Side-chain replacements in a nanobody against the RimO N-terminal domain

The target was the MTTase N-terminal domain of the ribosomal protein uS12 methylthiotransferase RimO from Thermoanaerobacter sp.

Target sequence: KNVGIISLGCHKNTIDSEKMLAILKEKGYNIVNDENKADILIINTCGFIEDAKRESIECIIEMGKLKKHRLKYLIATGCLSERYNKELLKELPELDAVIGTGDFHKIAEVIEKIEK

Starting nanobody (VHH), numbered sequentially and not by an antibody scheme: EVQLVESGGGLVQPGGSLRLSCAASGFTFSTYYMSWVRQAPGKGLEWIGRILLELLTDYNPSLKSLVTISRDNSKNTLYLQMNSLRAEDTATYYCARAPPTRPSSGDDIDGLDYWGQGTTVTVSS

The two are predicted to dock like this:
Amino acid sequence: KNVGIISLGCHKNTIDSEKMLAILKEKGYNIVNDENKADILIINTCGFIEDAKRESIECIIEMGKLKKHRLKYLIATGCLSERYNKELLKELPELDAVIGTGDFHKIAEVIEKIEK
Amino acid sequence: EVQLVESGGGLVQPGGSLRLSCAASGFTFSTYYMSWVRQAPGKGLEWIGRILLELLTDYNPSLKSLVTISRDNSKNTLYLQMNSLRAEDTATYYCARAPPTRPSSGDDIDGLDYWGQGTTVTVSS
Repeated sequence: KNVGIISLGCHKNTIDSEKMLAILKEKGYNIVNDENKADILIINTCGFIEDAKRESIECIIEMGKLKKHRLKYLIATGCLSERYNKELLKELPELDAVIGTGDFHKIAEVIEKIEK
Repeated sequence: EVQLVESGGGLVQPGGSLRLSCAASGFTFSTYYMSWVRQAPGKGLEWIGRILLELLTDYNPSLKSLVTISRDNSKNTLYLQMNSLRAEDTATYYCARAPPTRPSSGDDIDGLDYWGQGTTVTVSS
């Protein structure tokens, strides 16, 4: 399975994304840099300010369009996902899972559950 | 063909509440920012706010406490809830569509590409 990640906002999100990718690589997932080649796409969101919130939500909507093609599962994580977990799941049906900042270590577990 | 039809206007007493509706057709409603704009008699256009999602809703700061914008994508309908209405809220209220690539909030009236005919709200005792 090909897994891609998009990190939004600041350097902290990039570091957290690298940690999640390391976990997924250890579990045998194939990491890709091109979202068009991903079977599973993780968006590491930012919601610290209103512009970052808008960017994150618009990214989710835009990447959700890829589910018409190769993409099977779309996951949101990061601080926007921590703050607005229920709202994102309600308003954005393209999301298969939303996980918070305290749950990055569970990313492989989450992917295994949505695949079933 | 794009159509926007406002309804729900009328006469309301000061302090009252009113909910306006805007029925949309001819485009994929859920993918567009939608806006409310009003025009008081003899005045210019005043931007009220816009919405894509509840999480992406922006308001004119001077009106933020008085209005709530919402939408129901299953009914292709945009709503404006107004509370504690005052005489100065007397106006024609328009819904309008923004293109998906429109820039940030504020006075974005020039970028609105389709407008309804408006519905008139009169606040008077």

All structures were modelled, and whether a replacement strengthened, weakened or maintained binding was computed, not measured.

Step 1. The starting design, which served as the first reference, received isoleucine in place of Leu55 in CDR2. The leucine had no assignable contacts, because this design could not be placed reliably on the target. Introduced into the binder, the replacement gave a lower predicted affinity. The variant had no clear placement either, so contacts could not explain the result. Leu55 was kept.

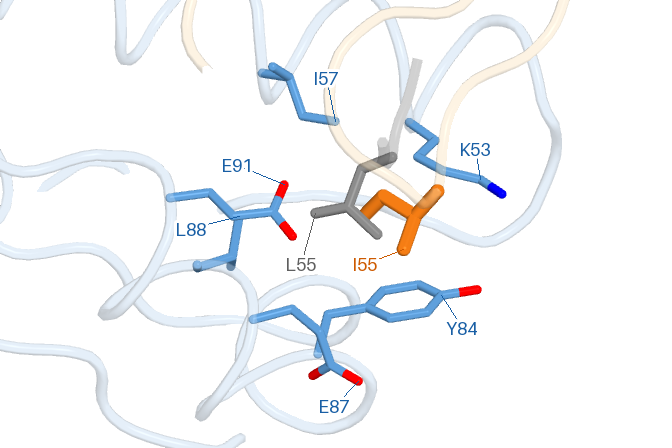
Isoleucine (orange) in place of binder Leu55 (gray), with target residues in blue, including Lys53, Ile57, Tyr84 and Glu87. The close-ups each come from a single predicted structure, whose polar contacts are dashed; the text goes by what most predictions agree on, which may be fewer bonds.

Step 2. Arginine was tried in place of Glu54 in CDR2, another residue without defined partners. Incorporating it was predicted to reduce affinity, and the reference stood. The binding mode remained unresolved, leaving no structural account of this charge reversal.

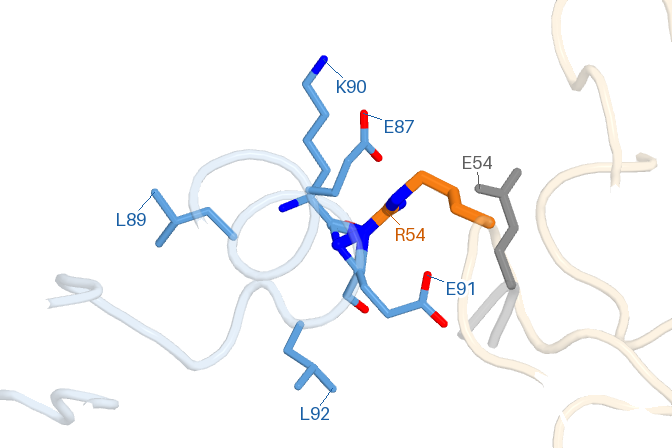
Arginine in place of binder Glu54, with target Glu87, Lys90 and Glu91.

Step 3. Valine went in place of Pro100 in CDR3, whose contacts were likewise unknown. With this replacement, computed binding came out stronger than for the reference. The nanobody now took a defined position, with Val100 resting against target Glu58. Removing proline frees the backbone and restores an amide hydrogen, which may have let the loop fit the helix, while valine offered a compact nonpolar surface. This variant became the reference.

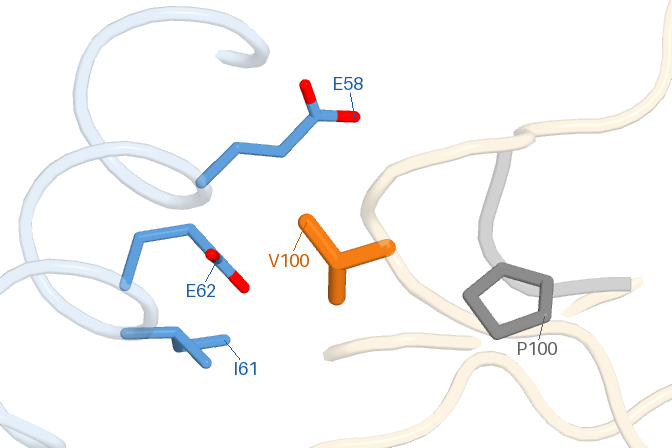
Valine in place of binder Pro100, with target Glu58, Ile61 and Glu62.

Step 4. The binder received isoleucine in place of Leu55, serine in place of Val100 and histidine in place of Thr101. Leu55 had made a backbone hydrogen bond to target Lys53 and lain against target Ile57, Tyr84 and Glu87. Val100 had touched target Glu58, and Thr101 target Glu62. As a result of these replacements, much predicted affinity was lost. The variant had no dependable placement and was dropped. Losing the nonpolar valine may have contributed, but the effects could not be separated.

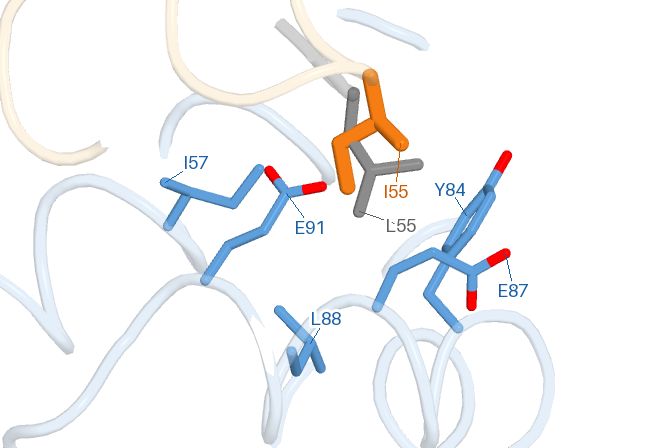
Isoleucine in place of binder Leu55, with target Ile57, Tyr84, Glu87 and Leu88.

Step 5. This step put isoleucine in place of both Thr31 (CDR1) and Leu52 (CDR2), and serine in place of Val100. Thr31 and Leu52 had both leaned on target Ile61, and Val100 on target Glu58. The predicted effect on the binder was a sharp fall in affinity. No contacts could be trusted afterwards, and the reference stayed. Disturbed packing around target Ile61 was one possible cause and the loss of valine another.

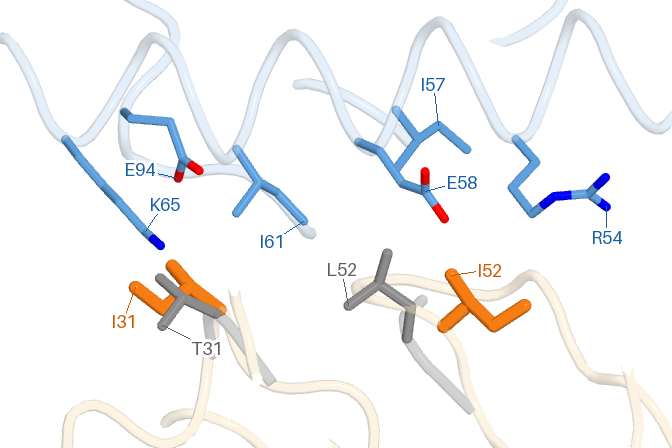
Isoleucine in place of binder Leu52 and Thr31, overlaid on the reference pose, with target Ile57, Glu58, Ile61 and Lys65.

Step 6. Isoleucine in place of Leu52, the binder residue lying against target Ile61, was then tried alone. In the model, this variant looked like a much worse binder than the reference. It lost its defined position and was not kept. Isoleucine is as large as leucine and similarly hydrophobic, but branches nearer the backbone, so shape probably mattered here. This replacement could have sufficed for the loss in step 5, though that did not clear the other two.

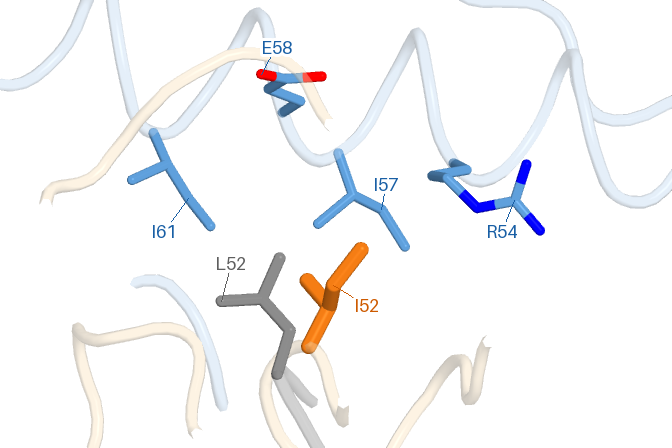
Isoleucine in place of binder Leu52, with target Arg54, Ile57, Glu58 and Ile61.

Step 7. The replacements were isoleucine in place of Leu55, proline in place of Thr57 and proline in place of Val100. Leu55 had engaged target Lys53, Ile57, Tyr84 and Glu87, Thr57 in CDR2 had no lasting partner, and Val100 had met target Glu58. Introduced together, they gave a severely compromised predicted affinity and were discarded. The complex was no longer well defined. Undoing step 3 was a plausible cause, and a new proline might also have strained CDR2.

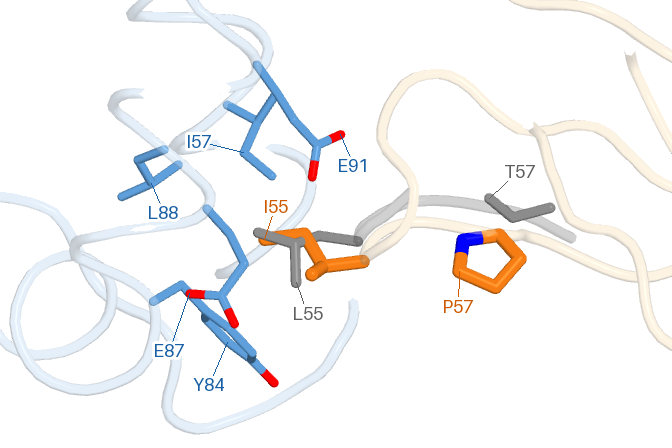
Isoleucine in place of binder Leu55 and proline in place of binder Thr57, with target Ile57, Tyr84 and Glu87.

Step 8. Valine went in place of Leu53 in CDR2, which had contacted target Ile57, Glu91 and Leu92. Incorporating it was predicted to boost affinity. Val53 still met target Ile57 and Glu91 but no longer reached Leu92, while binder Thr31 gained contact with target Lys65. The shorter side chain may have let neighbouring loops settle more comfortably while keeping this spot hydrophobic. The new reference carried Val53 and Val100.

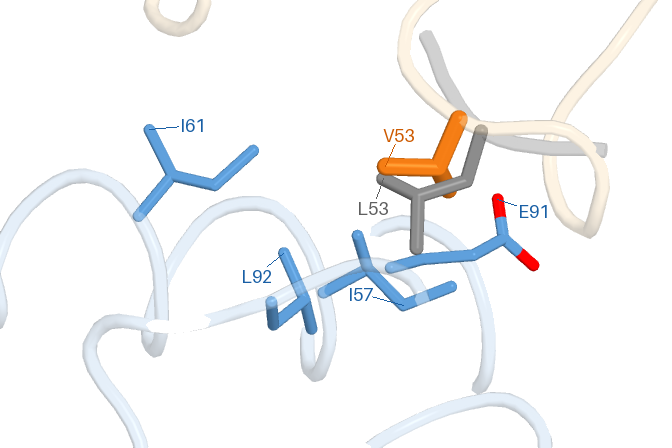
Valine in place of binder Leu53, with target Ile57, Ile61, Glu91 and Leu92.

Step 9. Tyrosine was tried in place of Ser104 in CDR3, which had only grazed target Arg54 and Glu58. With tyrosine, modelled binding came out far weaker than for the reference. The variant found no convincing position, perhaps because the ring needed more room than this site or the loop allowed. Ser104 was retained.

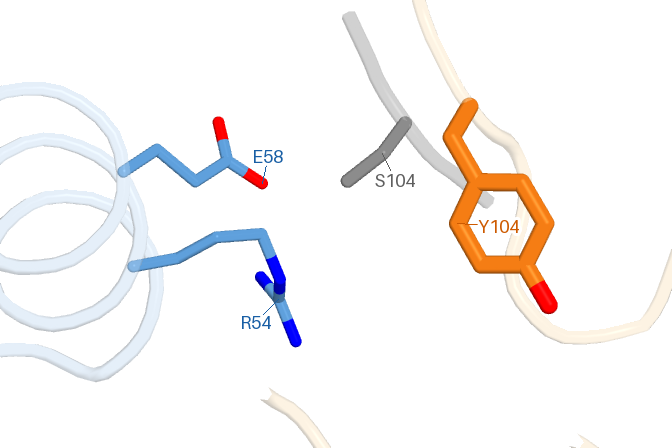
Tyrosine in place of binder Ser104, overlaid on the reference pose, with target Arg54 and Glu58.

Step 10. The binder received glutamine in place of Leu52, glycine in place of Leu56 and leucine in place of Arg102. Leu52 had touched target Ile61, and Leu56 target Arg54 and Ile57, while Arg102 in CDR3 had brushed target Glu55, Glu58 and Cys59. As a result, computed affinity toward the target dropped steeply. No reliable interface remained, and the reference was unchanged. The set removed two hydrophobic side chains and a positive charge near acidic residues, any of which could have mattered.

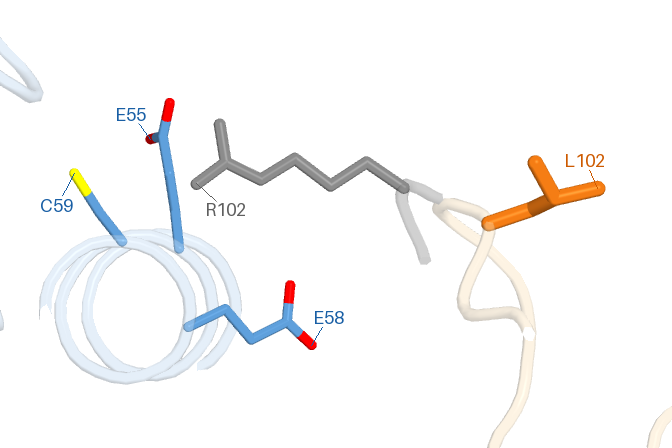
Leucine in place of binder Arg102, overlaid on the reference pose, with target Glu55, Glu58 and Cys59.

Step 11. Phenylalanine went in place of Leu56, the CDR2 residue resting on target Arg54 and Ile57. Its effect on this binder was to lower predicted affinity greatly. The complex stayed defined, but Phe56 lay against target Lys53 and Arg54 and no longer touched Ile57. Binder Leu55 lost its packing with target Ile57 and Glu87, although binder Leu52 picked up Ile57. The larger ring seemed to have unsettled its neighbour's fit, and Leu56 was kept.

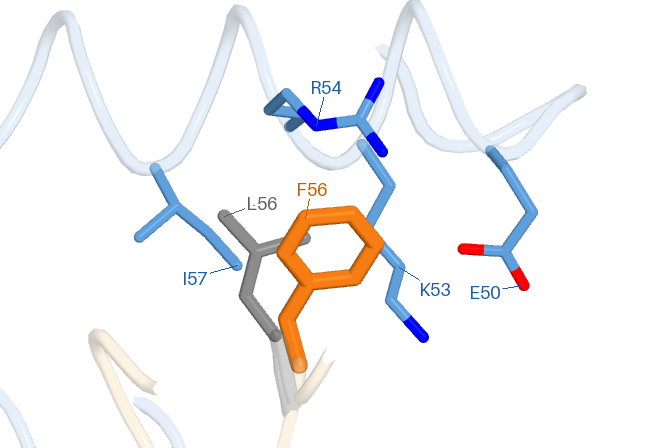
Phenylalanine in place of binder Leu56, with target Glu50, Lys53, Arg54 and Ile57.

Step 12. Serine was tried in place of binder Glu54, which had formed a backbone hydrogen bond to target Glu91 while holding its own negative charge close to that residue. The serine variant looked like a far worse binder than the reference in the prediction. It could not be placed with confidence and was set aside. Removing a repulsion would ordinarily be expected to help, so the contacts did not explain this result.

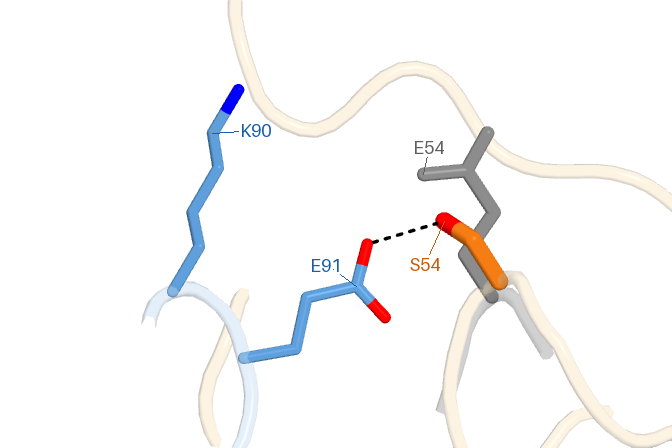
Serine in place of binder Glu54, with target Lys90 and Glu91.

Step 13. This step combined leucine in place of Thr31, phenylalanine in place of Tyr33 and histidine in place of Leu55. Thr31 had touched target Ile61 and Lys65, and Tyr33 in CDR1 had both pressed against and hydrogen-bonded to target Glu58. Leu55 had kept its backbone bond to target Lys53 amid target Ile57, Tyr84, Glu87 and Leu88. Introduced into the binder, the set gave a much poorer computed affinity and was rejected. The binding mode became uncertain. Loss of the tyrosine hydroxyl, or a polar ring in a largely hydrophobic site, might have been responsible, but neither was isolated.

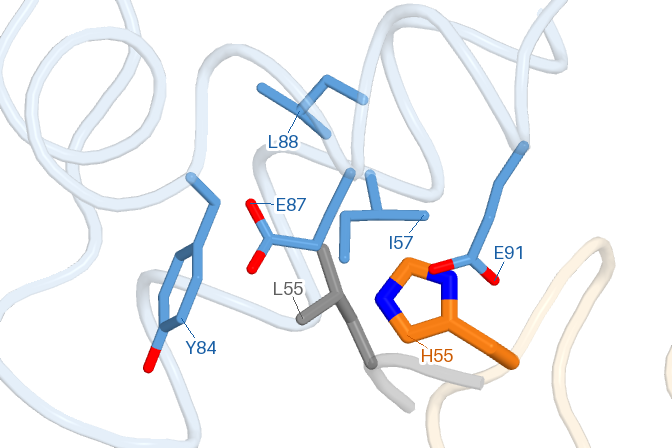
Histidine in place of binder Leu55, overlaid on the reference pose, with target Ile57, Tyr84, Glu87 and Leu88.

Step 14. The binder received valine in place of Tyr33, aspartate in place of Leu55 and threonine in place of Ser104. Tyr33 had bonded to target Glu58, Leu55 had occupied the site by target Ile57 and Tyr84, and Ser104 had skimmed target Arg54 and Glu58. Incorporating these was predicted to reduce affinity heavily. No settled complex emerged, and the reference stood. Valine could not supply the tyrosine's hydrogen bond, and aspartate would have put negative charge near target Glu87, so either may have contributed.

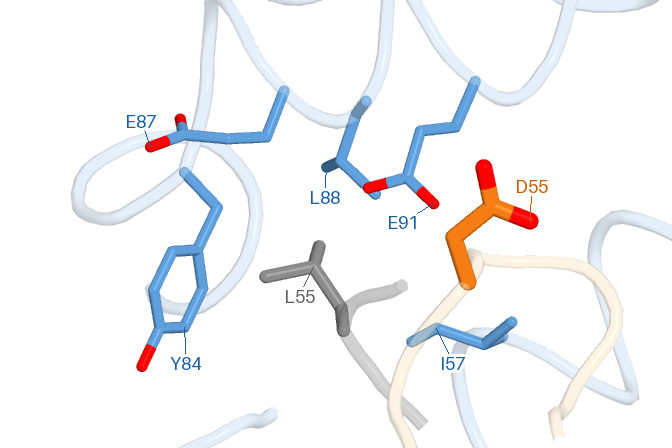
Aspartate in place of binder Leu55, overlaid on the reference pose, with target Ile57, Tyr84, Glu87 and Glu91.

Step 15. CDR2 received serine in place of Glu54, isoleucine in place of Leu55 and isoleucine in place of Thr57. Glu54 had made its backbone bond to the like-charged target Glu91. Leu55 had engaged target Lys53, Ile57, Tyr84, Glu87 and Leu88, and Thr57 had no persistent contact. With these replacements, predicted binding came out far stronger than for the reference, and all three were kept. Ser54 retained the backbone bond and added another hydrogen bond to target Glu91. Ile55 kept the leucine's partners except Leu88, and binder Ile57 still had no steady partner. Elsewhere, binder Leu52 gained target Ile57, Val53 gained target Leu92 and Val100 gained target Ile61, while Thr31 lost target Lys65. Trading repulsion for a hydrogen bond may have helped, but Ser54 and Ile55 had each fared worse alone, the latter in the starting design. The three perhaps reshaped the loop jointly, and since isoleucine at binder position 57 was never tried alone, none could take the credit.

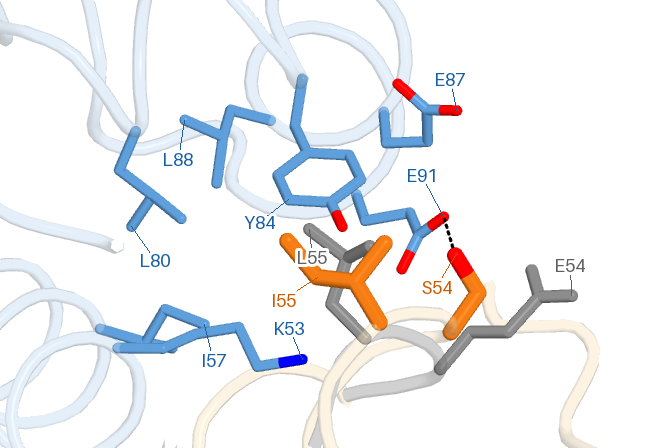
Isoleucine in place of binder Leu55 and serine in place of binder Glu54, with target Lys53, Ile57, Tyr84, Glu87 and Glu91.

The best design overall came from step 15 and differed from the start by Val53, Ser54, Ile55, Ile57 and Val100. It had a confidently modelled interface and was predicted to bind far better than the starting nanobody.

Final sequence: EVQLVESGGGLVQPGGSLRLSCAASGFTFSTYYMSWVRQAPGKGLEWIGRILVSILIDYNPSLKSLVTISRDNSKNTLYLQMNSLRAEDTATYYCARAPVTRPSSGDDIDGLDYWGQGTTVTVSS

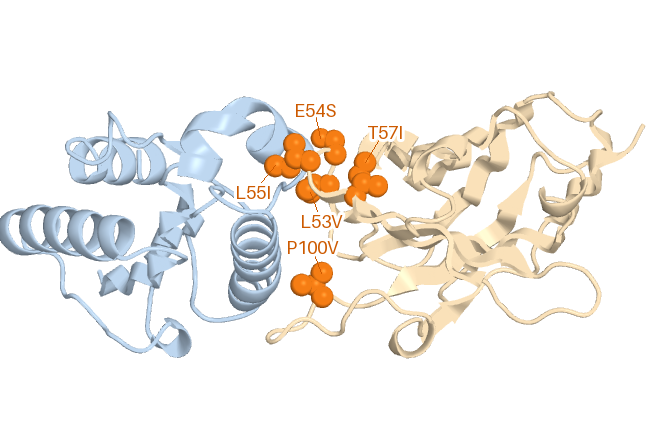
The whole final complex, with the target pale blue, the binder pale orange and the side chains that differ from the start as orange spheres.

Overall, the predictions favored a binder whose CDR2 laid aliphatic side chains across a mostly helical surface. Binder Leu52, Val53, Ile55 and Leu56 all met target Ile57, while Thr31, Leu52 and Val100 covered target Ile61. Shape appeared to count as well as hydrophobicity: leucine was preferred to isoleucine at binder position 52 and to phenylalanine at 56, and valine to leucine at 53 and to proline at 100.

Around this core, the favored design met charged target residues with polar groups. Binder Tyr33 and Ser104 hydrogen-bonded to target Glu58, Ser54 bonded to target Glu91, and Arg102 lay against target Cys59 and Glu62. Binder Asp58 formed a salt bridge with target Arg54. Like charges remained close between binder Arg50 and target Arg54, and between binder Asp58 and target Glu50, but no step tested them.

The predictions argued against aromatic bulk at binder positions 56 and 104. Less certainly, because these came only in combinations, they disfavored polar residues at 52, 55 and 100 and the removal of Tyr33. They favored Ser54 and Ile55 only as a set with binder Ile57, so those three were best carried together.